Tuning a minibinder against the potassium binding protein Kbp

The starting design is a helical minibinder of 91 residues that sits against the bacterial potassium binding protein Kbp, mainly through its second helix. Nothing here was made or tested in a laboratory: all structures and binding effects are predictions.

Target sequence: MSNEEGIAGGAGMEGAAGGAGKTERTYVVQSGDTLSKIAKQYYGDANKYMDIFNANKDKLSDPDKIQVGQELIIP

Starting binder: RISLEELLEEPEYQEPIVHFSMSLARMRGRPPENEETQRRMQVRHLRELAQMSDAEIERFVASAGLNSPETAREFYAELLRLRRRVREILA

Co-folded model of the target and the binder:
Amino acid sequence: MSNEEGIAGGAGMEGAAGGAGKTERTYVVQSGDTLSKIAKQYYGDANKYMDIFNANKDKLSDPDKIQVGQELIIP
Amino acid sequence: RISLEELLEEPEYQEPIVHFSMSLARMRGRPPENEETQRRMQVRHLRELAQMSDAEIERFVASAGLNSPETAREFYAELLRLRRRVREILA
């Protein structure tokens, strides 16, 4: 296996398998992101933002208040 | 032609609808308990959006407390487009 990927922390290529709930995958918030946009990206359904919010309540008090660079668990 | 329920599934509008309803439900302390309740709430929120003025939408976006001015401007623009679409459906 050739070494490191260059992708840090759940940005998608190798994490696409979707082992939600057991294996932690993560996403680093990018400029312009909202929880509903991230949910649409990962689940194809913006309504699943609640799953992301609930998995990150230790960092998030409000689903609108995510910040660029913040690492979110994607269940 | 199409219903508000069908609008919930339009690719162009799904994310803005979810975002608006999410923010409004959280500000009111009334998050949905399940998918069925969530969809009904979204339809009610779209009817509310249709009745909101530009100034009310601006204040709503400000109250969401988004963490960049760019995200806030995008959300505002999305809500104006969504309101117009909802008004067309209800007309």

Along that helix, binder Gln14, Glu15, His19 and Ser23 form hydrogen bonds to the target, while binder Val18 and Met22 rest against target Tyr49 and its surroundings. From the third helix, binder Gln38 and Gln42 reach target Asn47, and from the fifth, binder Glu74 pairs with target Lys37. Each candidate carries mutations in the binder and is compared with the incumbent, the best design so far.

1. Problem: Is the Q14E + S23I + R26A + A64V candidate predicted to bind worse? Solution: Yes, worse, and the starting design stays. Binder Gln14 hydrogen-bonds to target Lys40, Asp45 and the Ala46 backbone, and binder Ser23 to target Asp64. Glutamate may be repelled by Asp45, isoleucine has no hydroxyl to offer, and alanine shortens binder Arg26, which lies against target Pro63. The candidate cannot be placed reliably, so these explanations are inferences.

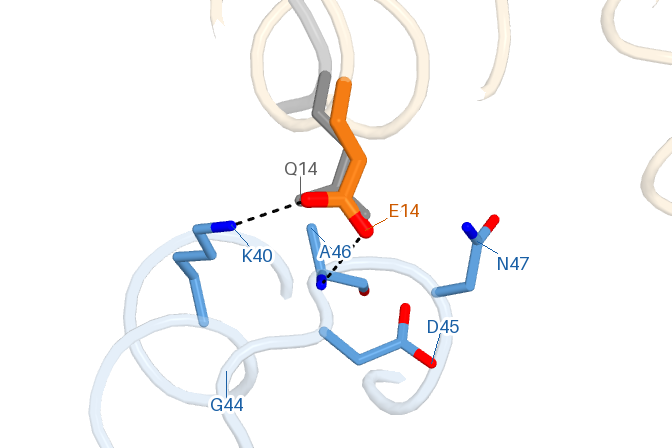
Q14E near target Lys40, Asp45 and Ala46, with the old side chain gray, the new one orange and target residues blue. Only one of the repeated predictions is pictured each time, with dashes for its possible hydrogen bonds; a bond that most other predictions lack is treated as absent in the text.

2. Problem: Does E15T + A64R + L66T + E74Q leave predicted binding intact? Solution: No, it impairs binding and is dropped. Binder Glu15 hydrogen-bonds to target Thr34 and Ser36 and lies along target Lys37, the salt-bridge partner of binder Glu74. Binder Ala64 and Leu66 only graze the target. No dependable arrangement emerges, plausibly because both acids beside Lys37 become neutral.

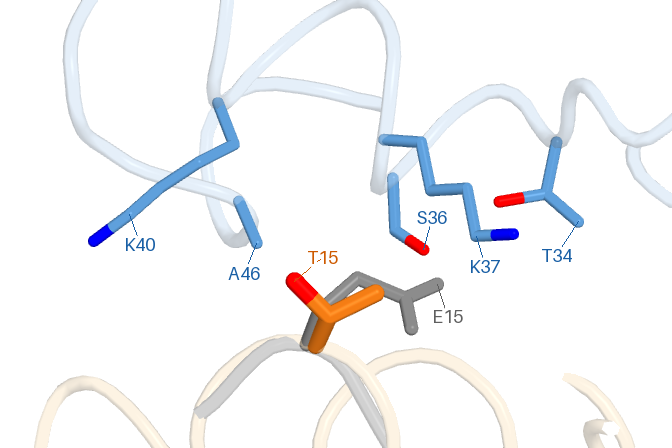
E15T beside target Thr34, Ser36 and Lys37.

3. Problem: H19Q + Q38N + A64V + E78D: keep or toss, on predicted binding? Solution: Keep; binding improves, and this becomes the incumbent. Binder Gln19 retains the histidine's contacts with target Thr34 and Asp64 and adds a hydrogen bond to target Ser36, as suits a flexible amide that both donates and accepts. Binder Val64 leans on target Asp64, which alanine only brushed. The shorter binder Asn38 lets go of target Asn47, and binder position 78 makes no lasting contact either way. The gains seem to outweigh the loss, though none is isolated.

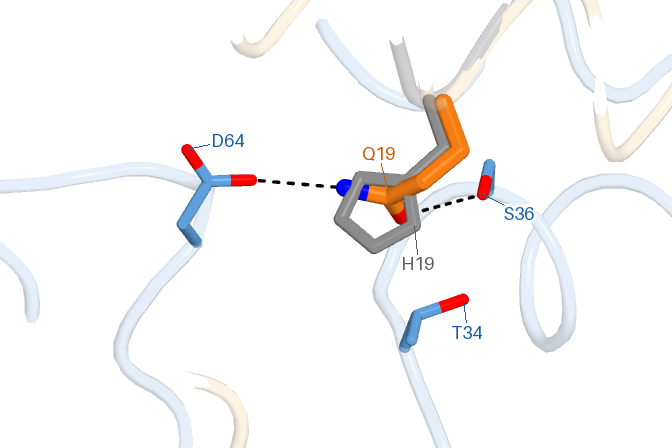
H19Q among target Thr34, Ser36 and Asp64.

4. Problem: What is the predicted binding consequence of E15R + L66I + N67F + E74D? Solution: Decline, a large one, so the incumbent stays. Arginine replaces binder Glu15 with a positive charge beside target Lys37, and aspartate shortens binder Glu74's reach toward that lysine. Phenylalanine cannot reproduce binder Asn67's hydrogen bond to the target Asp33 backbone. Any of these could explain why the model finds no convincing fit.

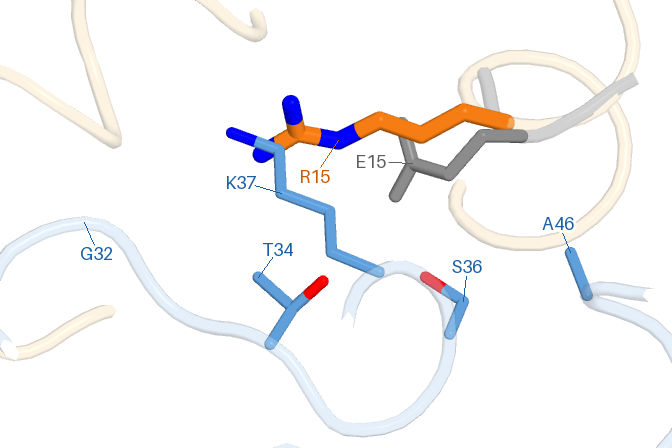
E15R near target Ser36 and Lys37, overlaid on the incumbent's pose.

5. Problem: Is E15K + V18L expected to compromise binding? Solution: Yes, severely, and it is discarded. Binder Val18 nestles against target Ala46, Asn47 and Tyr49, where a longer leucine may not fit. Lysine in place of binder Glu15 again brings like charge toward target Lys37. The binding geometry becomes uncertain even with binder Glu74 untouched.

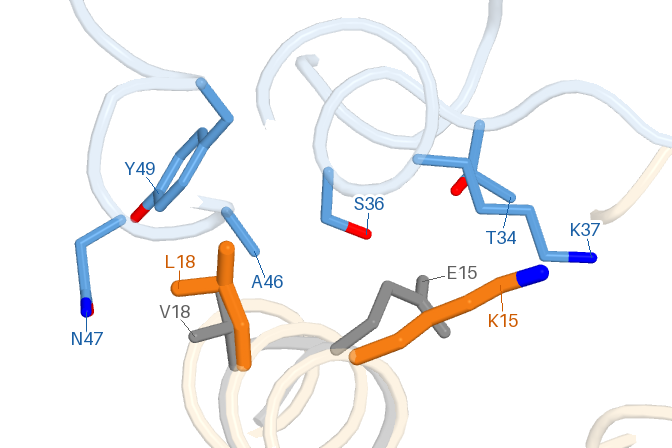
V18L and E15K near target Lys37, Ala46 and Tyr49, overlaid on the incumbent's pose.

6. Problem: Is the N34D + T71V candidate predicted to bind worse? Solution: No, better, and it takes over. Binder position 34 has no lasting target contact before or after. Binder Val71 covers target Gly32 as threonine did, with a methyl replacing the hydroxyl. Elsewhere, binder Asn38 gains a hydrogen bond to target Asn47, while binder Glu15 loses its bond to target Thr34 and binder Pro32 leaves target Met50. These mixed shifts do not clearly explain the gain.

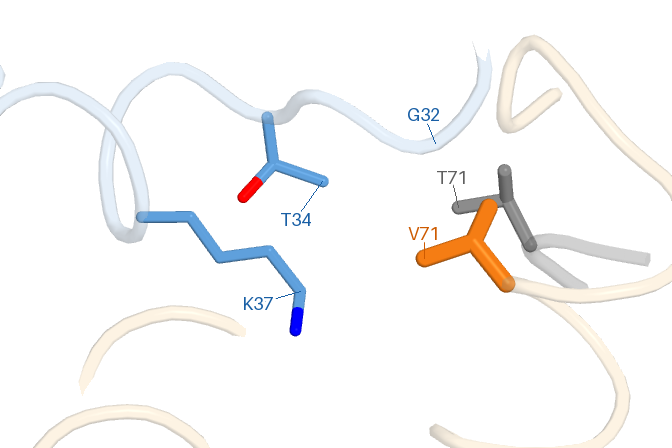
T71V near target Gly32, Thr34 and Lys37.

7. Problem: Does Q19M + E74P leave predicted binding intact? Solution: No, it impairs binding badly, and the incumbent holds. Methionine is about the size of binder Gln19 but cannot replace its hydrogen bonds to target Thr34, Ser36 and Asp64. Proline removes the charge binder Glu74 offers target Lys37 and may distort the fifth helix. The resulting complex is too uncertain to read.

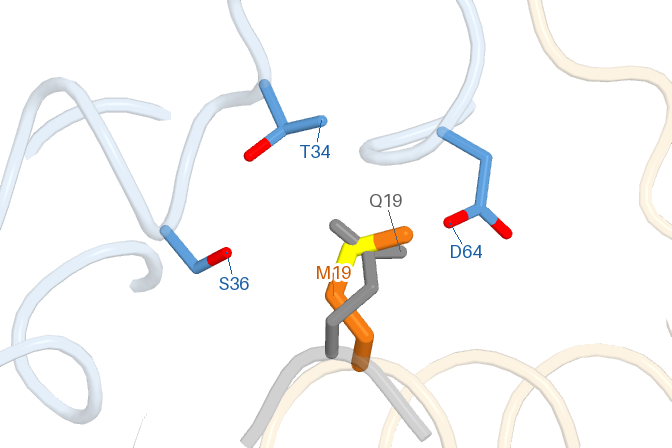
Q19M beside target Thr34, Ser36 and Asp64.

8. Problem: V18K + P31A + E35Y + E74D: keep or toss, on predicted binding? Solution: Toss; binding worsens sharply. Binder Pro31 and Glu35 have little or no target contact, so suspicion falls on the other mutations. Lysine puts a long, charged chain where binder Val18 fits against target Ser36, Ala46, Asn47 and Tyr49, and aspartate at binder position 74 may fall short of target Lys37. No trustworthy placement is available to confirm either idea.

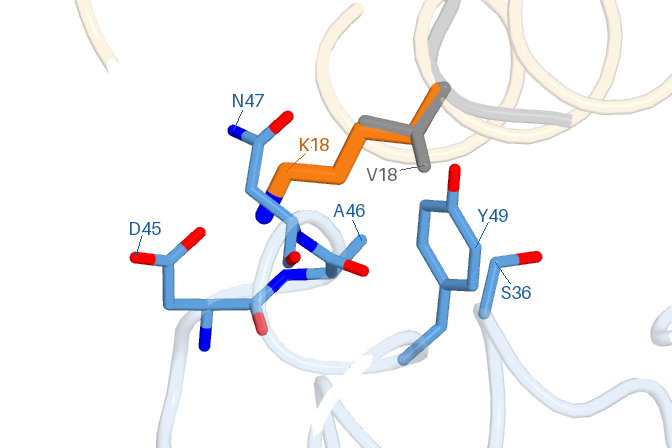
V18K near target Ala46, Asn47 and Tyr49, overlaid on the incumbent's pose.

9. Problem: What is the predicted binding consequence of R26Q + P31M? Solution: Improvement, and both mutations carry forward. In the incumbent, binder Arg26 forms salt bridges with target Asp62 and Asp64 but sits near the positive target Lys65. Glutamine gives up both the attraction and the repulsion while still touching target Asp62 and Pro63. Binder Met31 reaches the ring of target Tyr49, whereas proline had no stable contact. The added nonpolar contact, the relieved repulsion or both may be responsible.

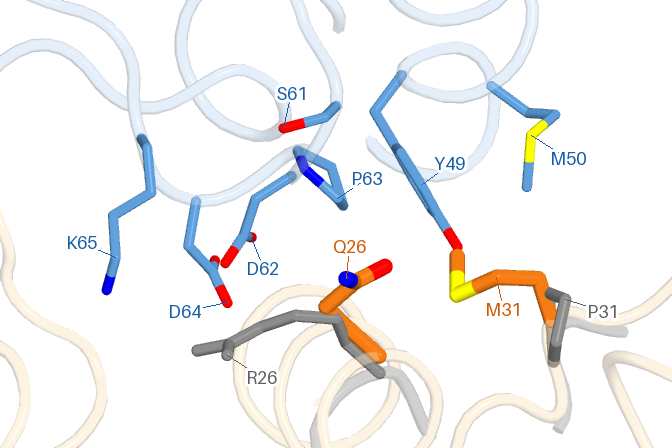
R26Q and P31M with target Tyr49, Asp62, Pro63, Asp64 and Lys65.

10. Problem: Is M31Y + E74R expected to compromise binding? Solution: Yes, heavily, so the incumbent remains. Tyrosine is bulkier and stiffer than binder Met31, which lies against target Tyr49. Arginine reverses the charge of binder Glu74, potentially turning its attraction to target Lys37 into repulsion. The candidate has no credible docked position, and the tyrosine cannot be judged separately.

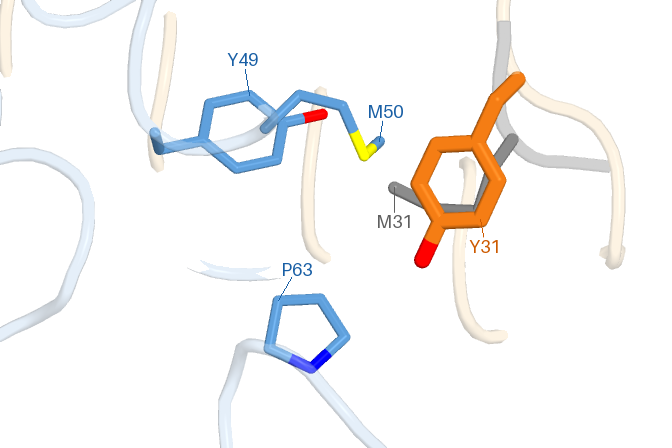
M31Y near target Tyr49, Met50 and Pro63.

11. Problem: Is the Q26R + A55E + V71T candidate predicted to bind worse? Solution: Yes, worse, and it is set aside. Binder Arg26 regains its salt bridges to target Asp62 and Asp64, along with its closeness to target Lys65. Binder Thr71 still touches target Gly32, and binder Glu55 has no regular partner on the target. Meanwhile binder Glu15 loses a salt bridge it has to target Lys37 in the incumbent. Adding charge pairs at one site evidently need not improve the whole.

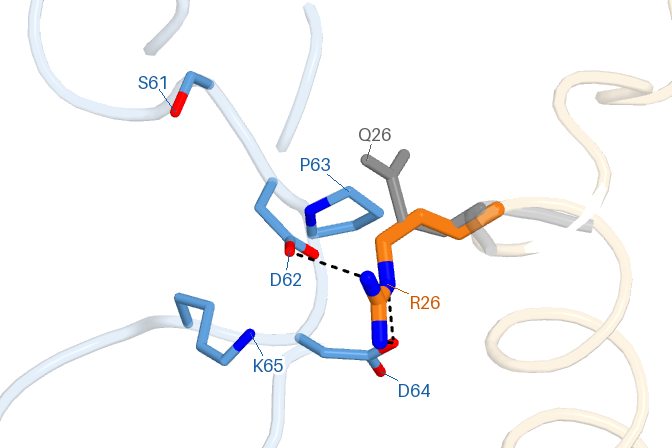
Q26R beside target Asp62, Asp64 and Lys65.

12. Problem: Does Q19H + Q26E + Q42I + E74Q leave predicted binding intact? Solution: No, it impairs binding greatly and is rejected. Histidine, which the starting design accommodates, replaces binder Gln19. Glutamate at binder position 26 faces the acidic target Asp62, isoleucine cannot keep binder Gln42's hydrogen bond to target Asn47, and binder position 74 loses the charge that pairs with target Lys37. The model settles on no clear complex, perhaps from these changes combined.

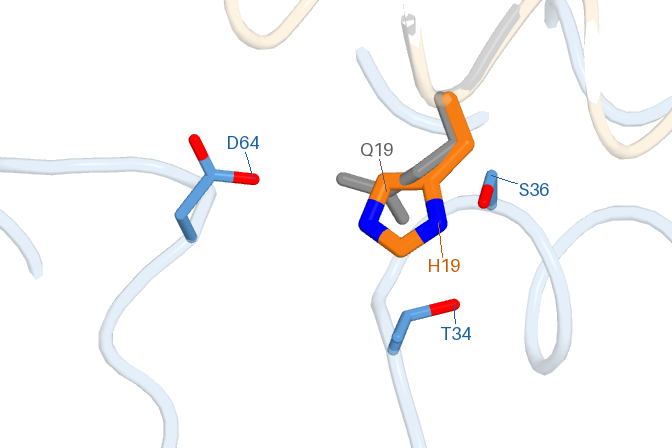
Q19H near target Thr34, Ser36 and Asp64, overlaid on the incumbent's pose.

13. Problem: R1H + L8A + M27Q: keep or toss, on predicted binding? Solution: Keep; binding improves, giving a new incumbent. These binder positions lie at the chain's start, in the first helix and in the second, and none touches the target consistently before or after. The contacts do not explain this result, though an effect on the binder's own fold is possible.

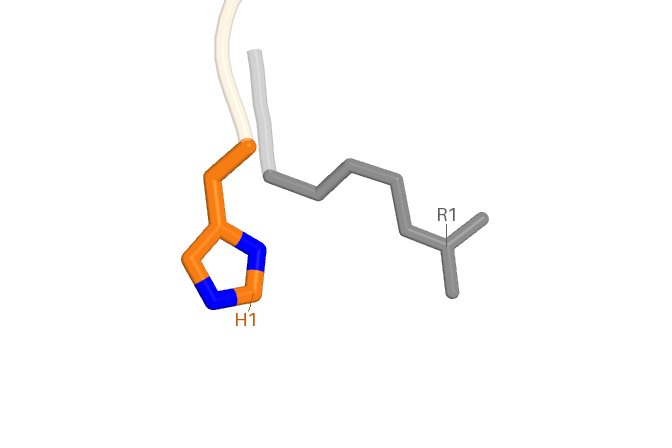
R1H, with no target residue close enough to be drawn.

14. Problem: What is the predicted binding consequence of E15Y + S23K? Solution: Decline, and a steep one; the incumbent stands. Binder Glu15 hydrogen-bonds to target Ser36 and pairs with target Lys37, a role poorly suited to a bulky neutral ring. Lysine might seem a good match for target Asp64, but it is much longer than binder Ser23, which already bonds to that acid. Crowding is plausible, although the candidate's placement is too doubtful to show it.

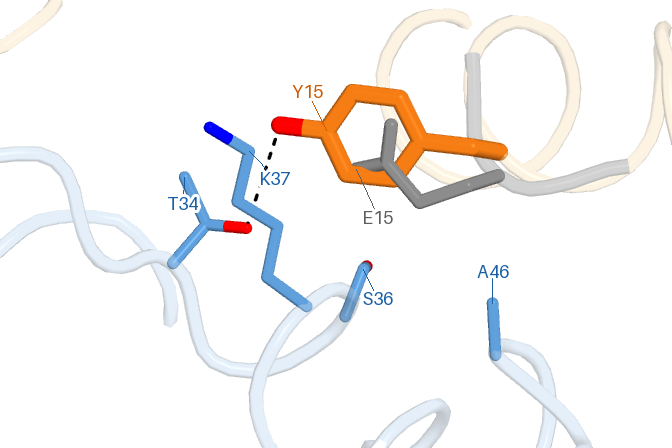
E15Y near target Ser36, Lys37 and Ala46.

15. Problem: Is S23N + G65W expected to compromise binding? Solution: Yes, substantially, and neither mutation is kept. Binder Asn23 only skims target Asp64, losing serine's hydrogen bond, while binder Trp65 presses on target Asp64 and Lys65, which glycine hardly reached. Binder Gln19 and Val64 also lose their hold on target Asp64, and binder Glu15 its salt bridge to target Lys37. New contacts from binder Gln14 to target Asp45 and Ala46, and from binder Gln26 to target Asp62, do not compensate. The added bulk probably shifts the interface out of register.

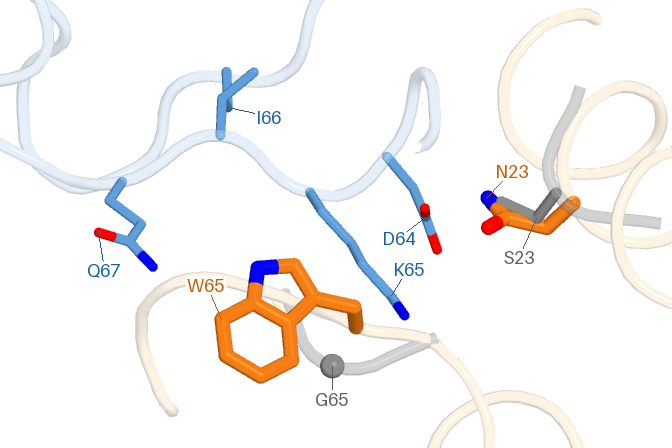
G65W and S23N near target Asp64, Lys65 and Ile66.

16. Problem: Is the V18I + Q26N + V64W + G65W candidate predicted to bind worse? Solution: Yes, far worse, so the incumbent is retained. Isoleucine enlarges binder Val18 beside target Ala46 and Tyr49, and asparagine shortens binder Gln26's reach toward target Asp62 and Pro63. Tryptophans replace the small binder Val64 and Gly65 next to target Asp64 and Lys65. Overfilling is a reasonable guess for why no well-defined complex results.

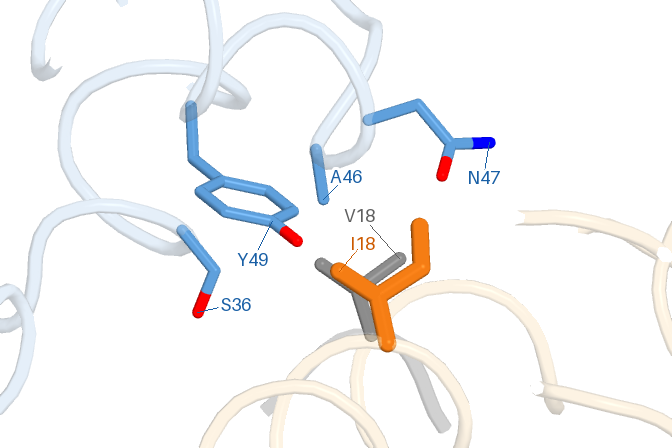
V18I among target Ser36, Ala46, Asn47 and Tyr49.

The best design is candidate 13, which carries R1H + L8A + H19Q + R26Q + M27Q + P31M + N34D + Q38N + A64V + T71V + E78D. Its interface is modelled with confidence, and it is predicted to bind far better than the starting design.

Final binder: HISLEELAEEPEYQEPIVQFSMSLAQQRGRMPEDEETNRRMQVRHLRELAQMSDAEIERFVASVGLNSPEVAREFYADLLRLRRRVREILA

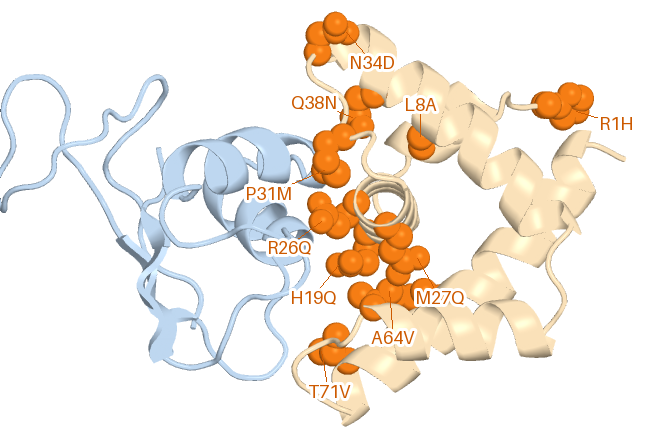
The whole final complex, with the target pale blue, the binder pale orange and side chains that differ from the start as orange spheres.

What does this target want? Because mutations always came in groups, the answer rests on patterns. The predictions favor glutamates at binder positions 15 and 74, both pairing with target Lys37; every candidate that changes either fares worse, even with aspartate at 74. They favor compact valine at binder position 18, with binder Met22 and Met31 joining it around target Tyr49, and binder Val71 over target Gly32.

The polar surface is best matched by neutral hydrogen-bonding groups: binder Gln14 for target Lys40 and Asp45, binder Gln19 for target Thr34, Ser36 and Asp64, binder Ser23 for target Asp64, and binder Asn38 and Gln42 for target Asn47. Beside the target's Asp62 to Lys65 loop, the predictions favor uncharged glutamine at binder position 26, valine at 64 and glycine at 65. They argue against positive charge facing target Lys37, larger side chains at binder positions 18, 23 and 65, and nonpolar replacements for the hydrogen-bonding residues.